The starting design is a 120-residue nanobody against an Asp23/Gls24 family envelope stress response protein from an unclassified Spiroplasma.

Target, possibly a single domain: MYLNVKQSEKGSINIAEGVVAGILKEQINRFILKSVKDFDIRVFISSDRSIYITINMFLSKTEDAITLSESAIIASVNKSVKTLTNLTPKNVAFAYIKK

Starting binder: QVQLQESGGGLVQPGGSLRLSCTASESIRNIVVMGWYRQISGKERELVARIFIRSGATDYSDSVKGRFTITRDNTKNTVYLQMNSLKRGDTAVYYCNAIVLRDGDLEQIWGQGTQVTVSS

This is the structural model for those sequences.
């Protein structure tokens, strides 16, 4: 889901959010275990260029523990966003959603 | 050995045009972004323009919008920077940059740089 940030002189902020999200999805796929059926990444870039990232994990079932390392994923996302934008996200949040 | 091959720099008068090119070696796989940064003497390296390979989306610094255009040759690992209406403030070393996805990590690759001088 994309947020319509106010129209910049470029008019491209929404497109940039989707492009960054696509690269991050491809990149973090290596951390995703079989217990996670699907995941989604939302990237929001505010008008002051602050970056907010939400990672939604869709679970098919739980074995009492999620074996994902949030810290490893956060480190990888921070590094990648820094590479793509020269900025570090203000926040990387996880949501776990059971079907 | 050479991962990014740059060409097209030189001396030009104010108001003139130049076209830079950058070709990535065929040995470089999974390029996700290509573009140009520049270093104006006494300043830090700054983004000029880049193109996201899969989407075709472009990103330009405010200082070059409307004057510079980045394009890509779909048949080669090549990007071009068309620089029009050049100003003395555009004088810099221009560096090709590629961002590649390698083993789940994004890595940057830099060219050697090419001098662009805008002077009468």

Numbering is sequential along each chain, with no antibody scheme. The binder sits on a mostly helical surface. In its CDR2 loop, Arg50 hydrogen-bonds to the backbone of target Leu84, Phe52 covers target Val19 and Ile23, and Arg54 pairs with target Glu26. CDR3 lies across target Ile23, Glu26, Gln27, Arg30, Ser80, Thr83 and Leu84. All structures and binding changes here are computed, and none is confirmed by measurement.

Every mutation is in the binder and is made on the best design so far.

## Candidate 1

Q: How is predicted binding affected by Leu106Ile with Gln108Tyr?

A: Very negatively. In the starting CDR3, Leu106 nestles among target Ile23, Ser80, Thr83 and Leu84, and Gln108 rests on Thr83. The variant has no reliable placement, and the two mutations' effects cannot be separated.

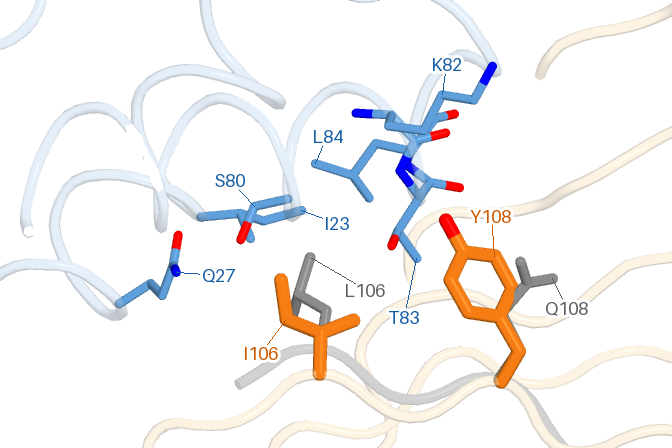
Leu106Ile and Gln108Tyr overlaid on the earlier pose near target Ile23, Ser80, Thr83 and Leu84, with old side chains gray, new ones orange and target residues blue. The close-ups each come from a single predicted structure, whose polar contacts are dashed; the description keeps to bonds found in a majority of the models.

## Candidate 2

Q: How does Ala57Tyr stack up against the best design so far?

A: Ahead of it on predicted binding. In CDR2, alanine only grazes target Ile15 and Val19, whereas tyrosine lies against both, plus Met1 and Ala16. The binder repositions, and its Leu47 and Arg50 meet target Tyr2 and Met1, respectively. The ring probably covers nonpolar surface that alanine leaves exposed. Tyr57 is carried forward.

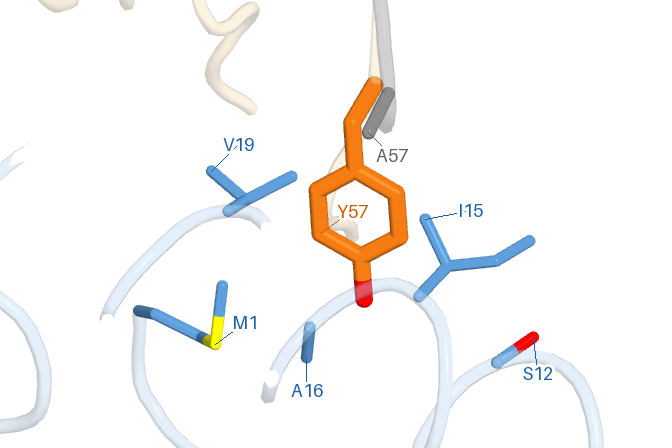
Ala57Tyr with target Met1, Ile15, Ala16 and Val19.

## Candidate 3

Q: What is the predicted consequence of Met34Ile for target engagement?

A: Probably no change. Neither side chain at this CDR1 position touches the target consistently, and binder Leu47 merely trades target Tyr2 for Met1. Met34 stays.

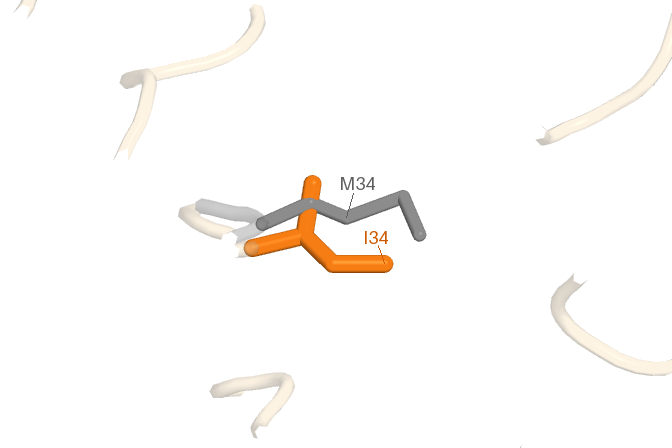
Met34Ile, with no target residue close enough to draw.

## Candidate 4

Q: Does Leu101Asn with Gln108Met hurt binding?

A: No, the pair is predicted to help. In CDR3, Leu101 lies against target Glu26 and Gln27, while asparagine just brushes Gln27. Met108 keeps glutamine's contact with target Thr83, and binder Leu106 gains Gln27. Asparagine may suit its polar neighbours, and methionine the threonine's methyl group, but neither can be credited alone. Both are kept.

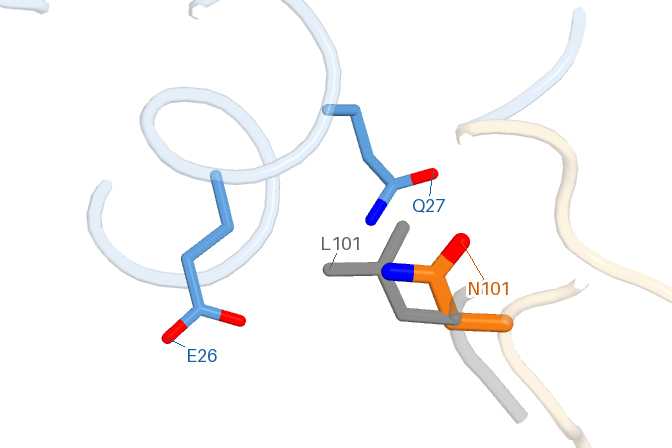
Leu101Asn with target Glu26 and Gln27.

## Candidate 5

Q: How would you characterise the outcome of Ser55Val?

A: Essentially unchanged binding, as modelled. Valine turns a glancing CDR2 contact with target Val19 into a closer one, apparently too little to matter. Ser55 stays.

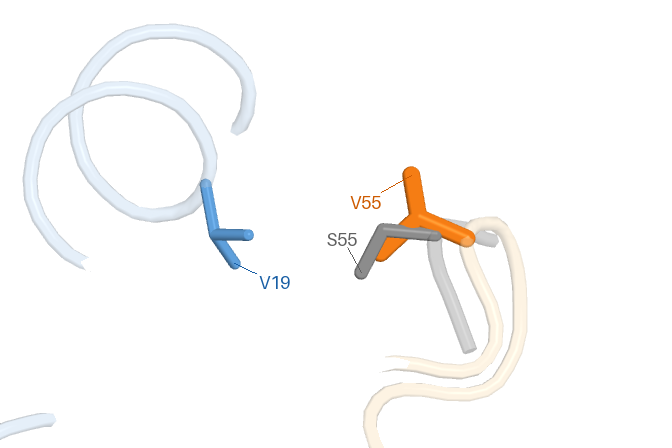
Ser55Val with target Val19.

## Candidate 6

Q: Where does Leu106Met land relative to the best design so far?

A: Far below it in predicted binding. Both side chains meet target Ile23, Gln27, Ser80, Thr83 and Leu84, so the contacts do not explain the drop. Leucine's branched shape may fit better than flexible methionine.

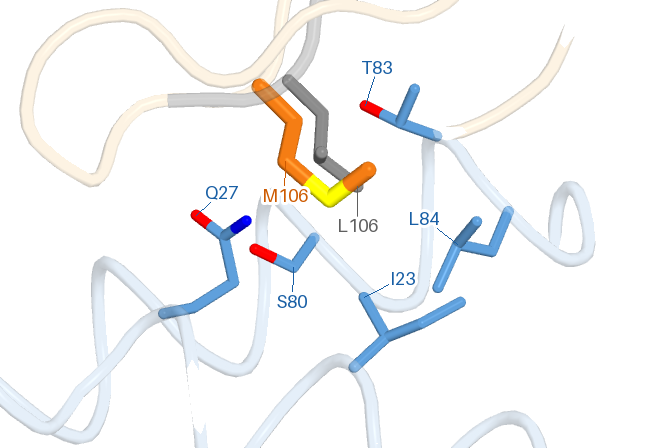
Leu106Met among target Ile23, Gln27, Ser80, Thr83 and Leu84.

## Candidate 7

Q: How is binding affected by Arg50Asn?

A: Very negatively, by prediction. Arginine's hydrogen bond to the backbone of target Leu84 disappears, and the shorter asparagine only skims target Val19. The binder settles differently: its Val32, Val33 and Tyr37 gain contacts, but target Ile15, Thr83 and Arg30 lose those from binder Tyr57, Ile99 and Asp103, respectively. Arginine's reach probably anchors the orientation.

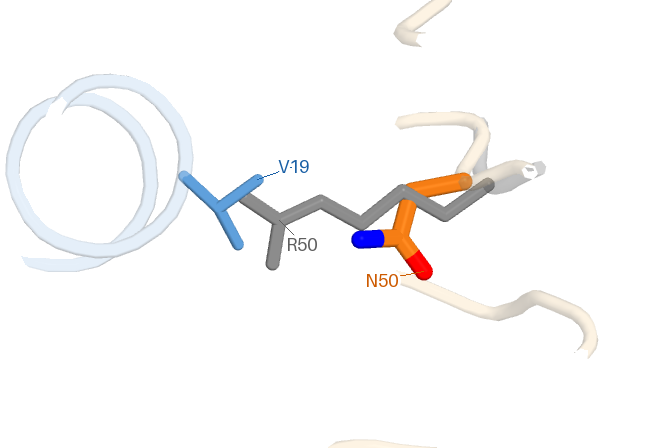
Arg50Asn near target Val19, with the old binder overlaid on the new pose.

## Candidate 8

Q: How does Tyr57Thr stack up against the best design so far?

A: Behind it on computed binding. Tyrosine covers target Ile15, Ala16 and Val19, whereas threonine, like the original alanine, hardly reaches Ile15 and Val19. It seems too small for this patch.

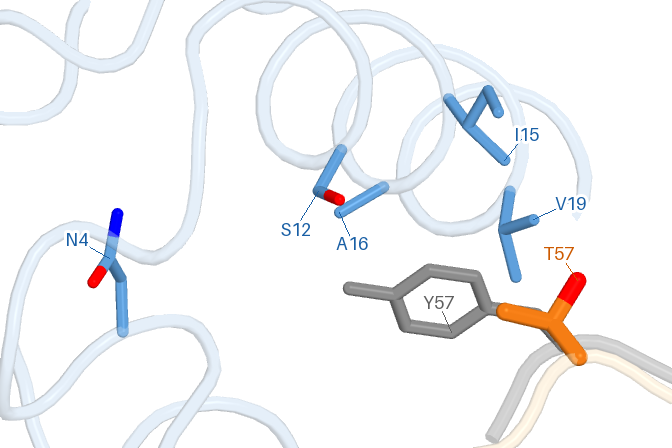
Tyr57Thr with target Ile15, Ala16 and Val19.

## Candidate 9

Q: What is the predicted consequence of Leu106Asp for target engagement?

A: Probably much weaker engagement. Leucine's seat beside target Ile23, Thr83 and Leu84 gives way to an uncertain binding position. Burying a charge against this largely nonpolar surface is likely to be costly.

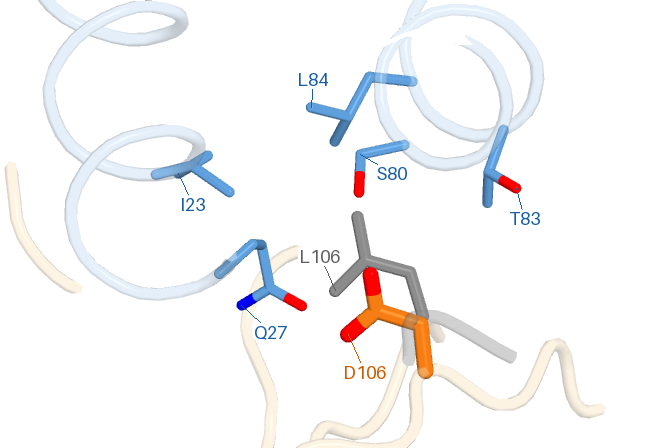
Leu106Asp overlaid on the earlier pose near target Ile23, Thr83 and Leu84.

## Candidate 10

Q: Does Tyr57Ala with Leu106Trp hurt binding?

A: Yes, predicted binding suffers badly, and no dependable pose emerges. Alanine removes the ring covering target Ile15, Ala16 and Val19, while tryptophan may crowd the space by target Ile23 and Leu84. Either or both could be responsible.

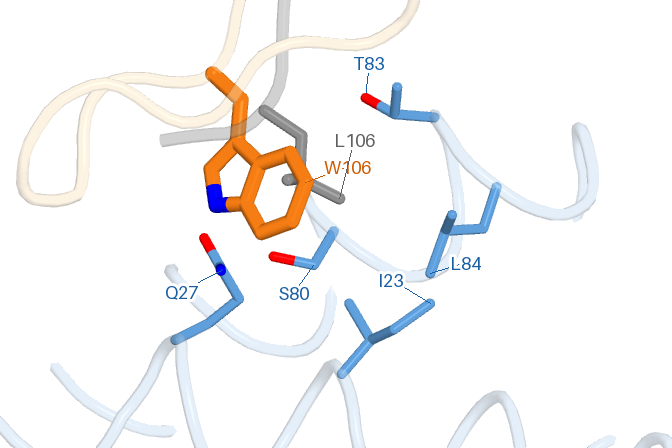
Leu106Trp overlaid on the earlier pose near target Ile23, Thr83 and Leu84.

## Candidate 11

Q: How would you characterise the outcome of Phe52Asn with Gly104Glu?

A: Severely impaired binding, as modelled, with no convincing placement. Asparagine replaces the CDR2 ring covering target Val19 and Ile23. Glutamate adds charge in CDR3, where glycine by now only brushes target Gln27, Arg30 and Ser76. Losing the ring is a plausible cause, but it is not tested separately here.

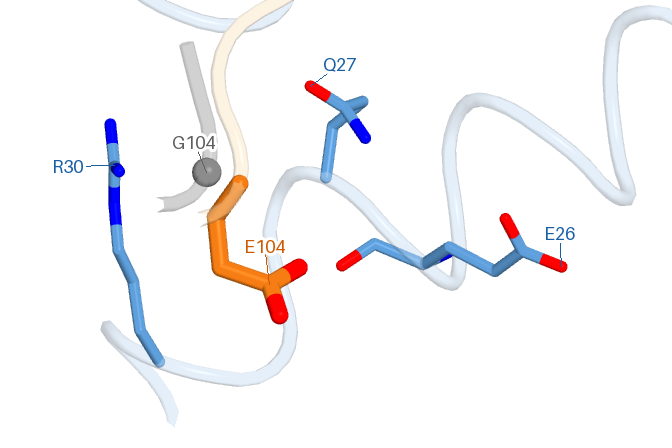
Gly104Glu with target Glu26, Gln27 and Arg30.

## Candidate 12

Q: Where does Ser55Asn land relative to the best design so far?

A: Below it in predicted binding. Serine and asparagine both make only faint contact with target Val19, which leaves the loss unexplained. Since valine is tolerated, a larger polar group may be the difficulty.

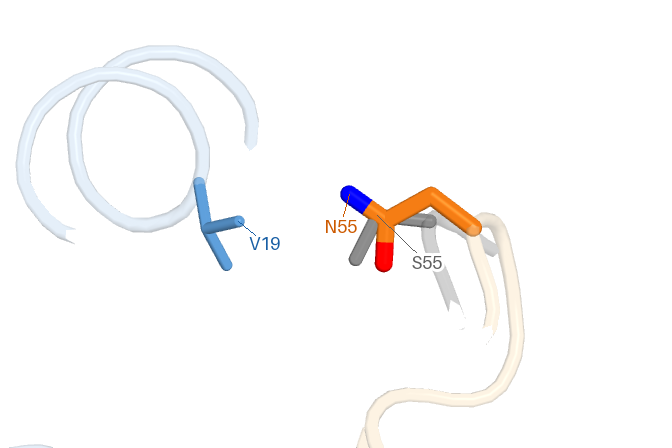
Ser55Asn with target Val19.

## Candidate 13

Q: How is computed binding affected by Phe52Pro?

A: Very negatively. Proline keeps target Val19 but loses Ile23. The binder moves, its Tyr57 meets target Gly18, and its Asp103 and Asp105 release target Arg30. Proline probably cannot span the nonpolar patch, and may also distort CDR2.

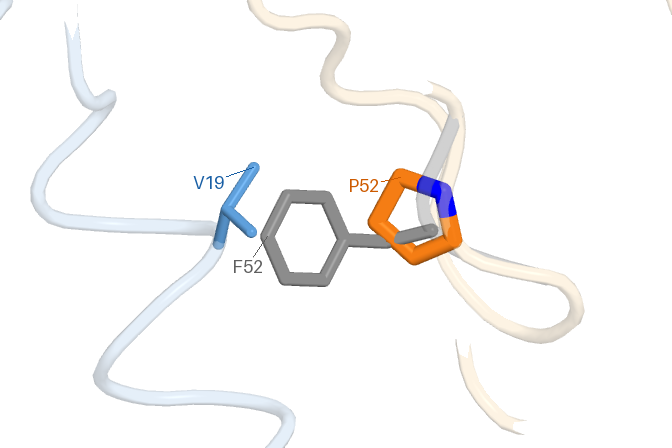
Phe52Pro near target Val19, with the old binder overlaid on the new pose.

## Candidate 14

Q: How does Gly104Tyr stack up against the best design so far?

A: Ahead of it on predicted binding. Where glycine is barely in contact, tyrosine lies against target Gln27 and Arg30, and its backbone hydrogen-bonds to Gln27. Arg30 loses its backbone hydrogen bond from binder Asp103 and its salt bridge with binder Asp105. A broad ring against these long side chains seems to outweigh those losses. Tyr104 is carried forward.

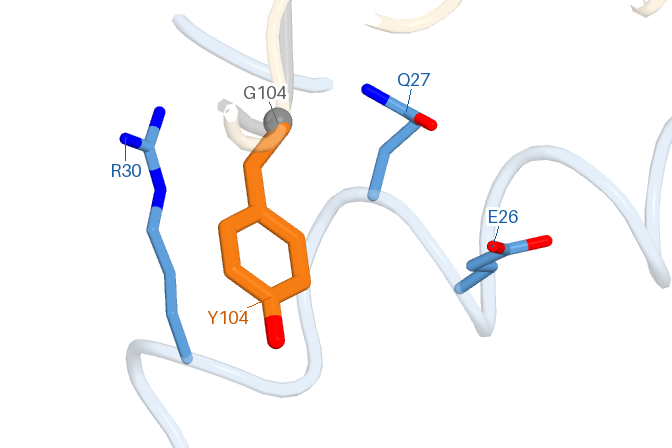
Gly104Tyr with target Glu26, Gln27 and Arg30.

## Candidate 15

Q: What is the predicted consequence of Asn101Ser for target engagement?

A: Probably weaker engagement. Asn101 now hydrogen-bonds to target Gln27, while serine bonds to both Gln27 and Arg30. Binder Tyr104 gains target Phe31 and Ser76 but no longer rests on Gln27, and binder Leu106 regains target Ile23. The disturbed tyrosine may matter, though the contacts give no clear explanation.

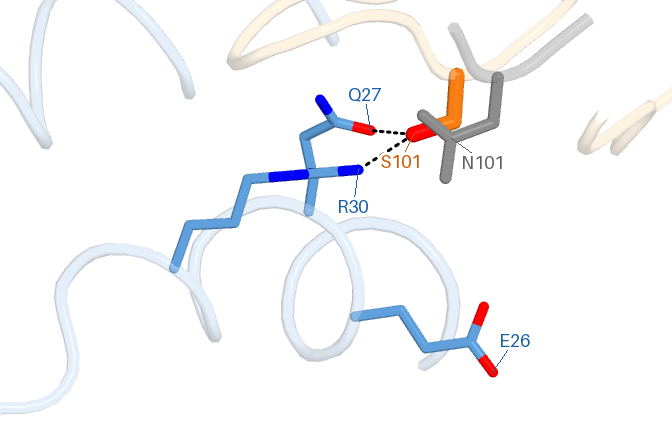
Asn101Ser with target Glu26, Gln27 and Arg30.

## Candidate 16

Q: Does Asp105Asn hurt binding?

A: No, predicted binding is essentially unchanged. This CDR3 aspartate now forms a salt bridge with target Lys79, and asparagine substitutes a hydrogen bond, while binder Tyr37 picks up target Met1. The charge appears dispensable. Asp105 stays.

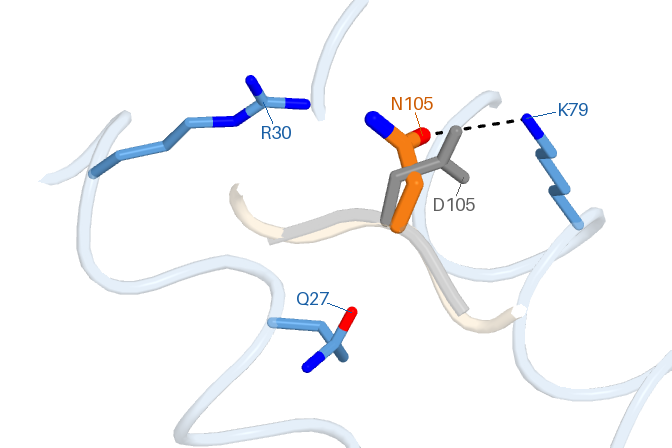
Asp105Asn with target Gln27, Arg30 and Lys79.

## Candidate 17

Q: How would you characterise the outcome of Arg50Phe with Leu106Ala?

A: Greatly impaired binding, by prediction, with no trustworthy pose. Phenylalanine cannot supply arginine's hydrogen bond to target Leu84, and alanine offers little to fill the space by target Gln27, Ser80, Thr83 and Leu84. Their separate costs are unknown.

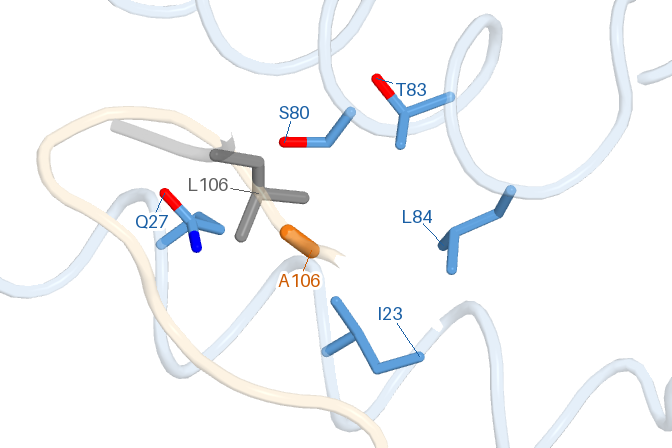
Leu106Ala with target Gln27, Ser80, Thr83 and Leu84.

## Candidate 18

Q: Where does Tyr57Lys with Asp59Thr land relative to the best design so far?

A: Far below it in predicted binding. Lysine keeps target Val19 but loses Ile15 and Ala16. Nearby in CDR2, threonine meets target Ile13 where aspartate has no lasting contact, and the binder reorients. Losing the ring fits the earlier results at position 57, but Asp59Thr may contribute.

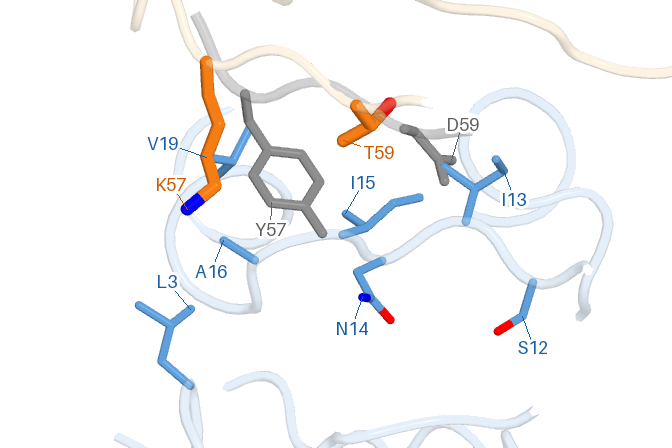
Tyr57Lys and Asp59Thr with target Ile13, Ile15, Ala16 and Val19.

## What this target wants

The best design overall is candidate 14, carrying Ala57Tyr, Leu101Asn, Gly104Tyr and Gln108Met. Its predicted binding is far better than the starting design's, with moderate confidence in the modelled interface.

Final binder: QVQLQESGGGLVQPGGSLRLSCTASESIRNIVVMGWYRQISGKERELVARIFIRSGYTDYSDSVKGRFTITRDNTKNTVYLQMNSLKRGDTAVYYCNAIVNRDYDLEMIWGQGTQVTVSS

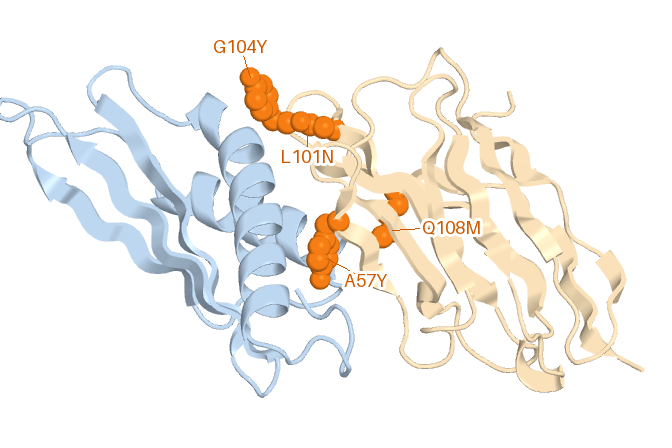
The whole final complex, with the target pale blue, the binder pale orange and side chains that differ from the start as orange spheres.

In CDR2, the predictions favor aromatic cover for the target's nonpolar surface: Phe52 over target Val19 and Ile23, and Tyr57 over target Ile15, Ala16 and Val19. They also favor the long hydrogen-bond donor Arg50, which reaches the backbone of target Leu84.

In CDR3, they favor leucine at 106, seated by target Ser80, Thr83 and Leu84, and a tyrosine ring at 104 against target Gln27 and Arg30. Polar Asn101 beside target Gln27 and nonpolar Met108 on target Thr83 are favored as a pair. Binder positions 34, 55 and 105 tolerate isoleucine, valine and asparagine, respectively, without gain.

The predictions argue against shortening Arg50, removing the rings at 52 or 57, and placing asparagine at 55 or serine at 101. They also argue against replacing Leu106, even with the similarly nonpolar methionine.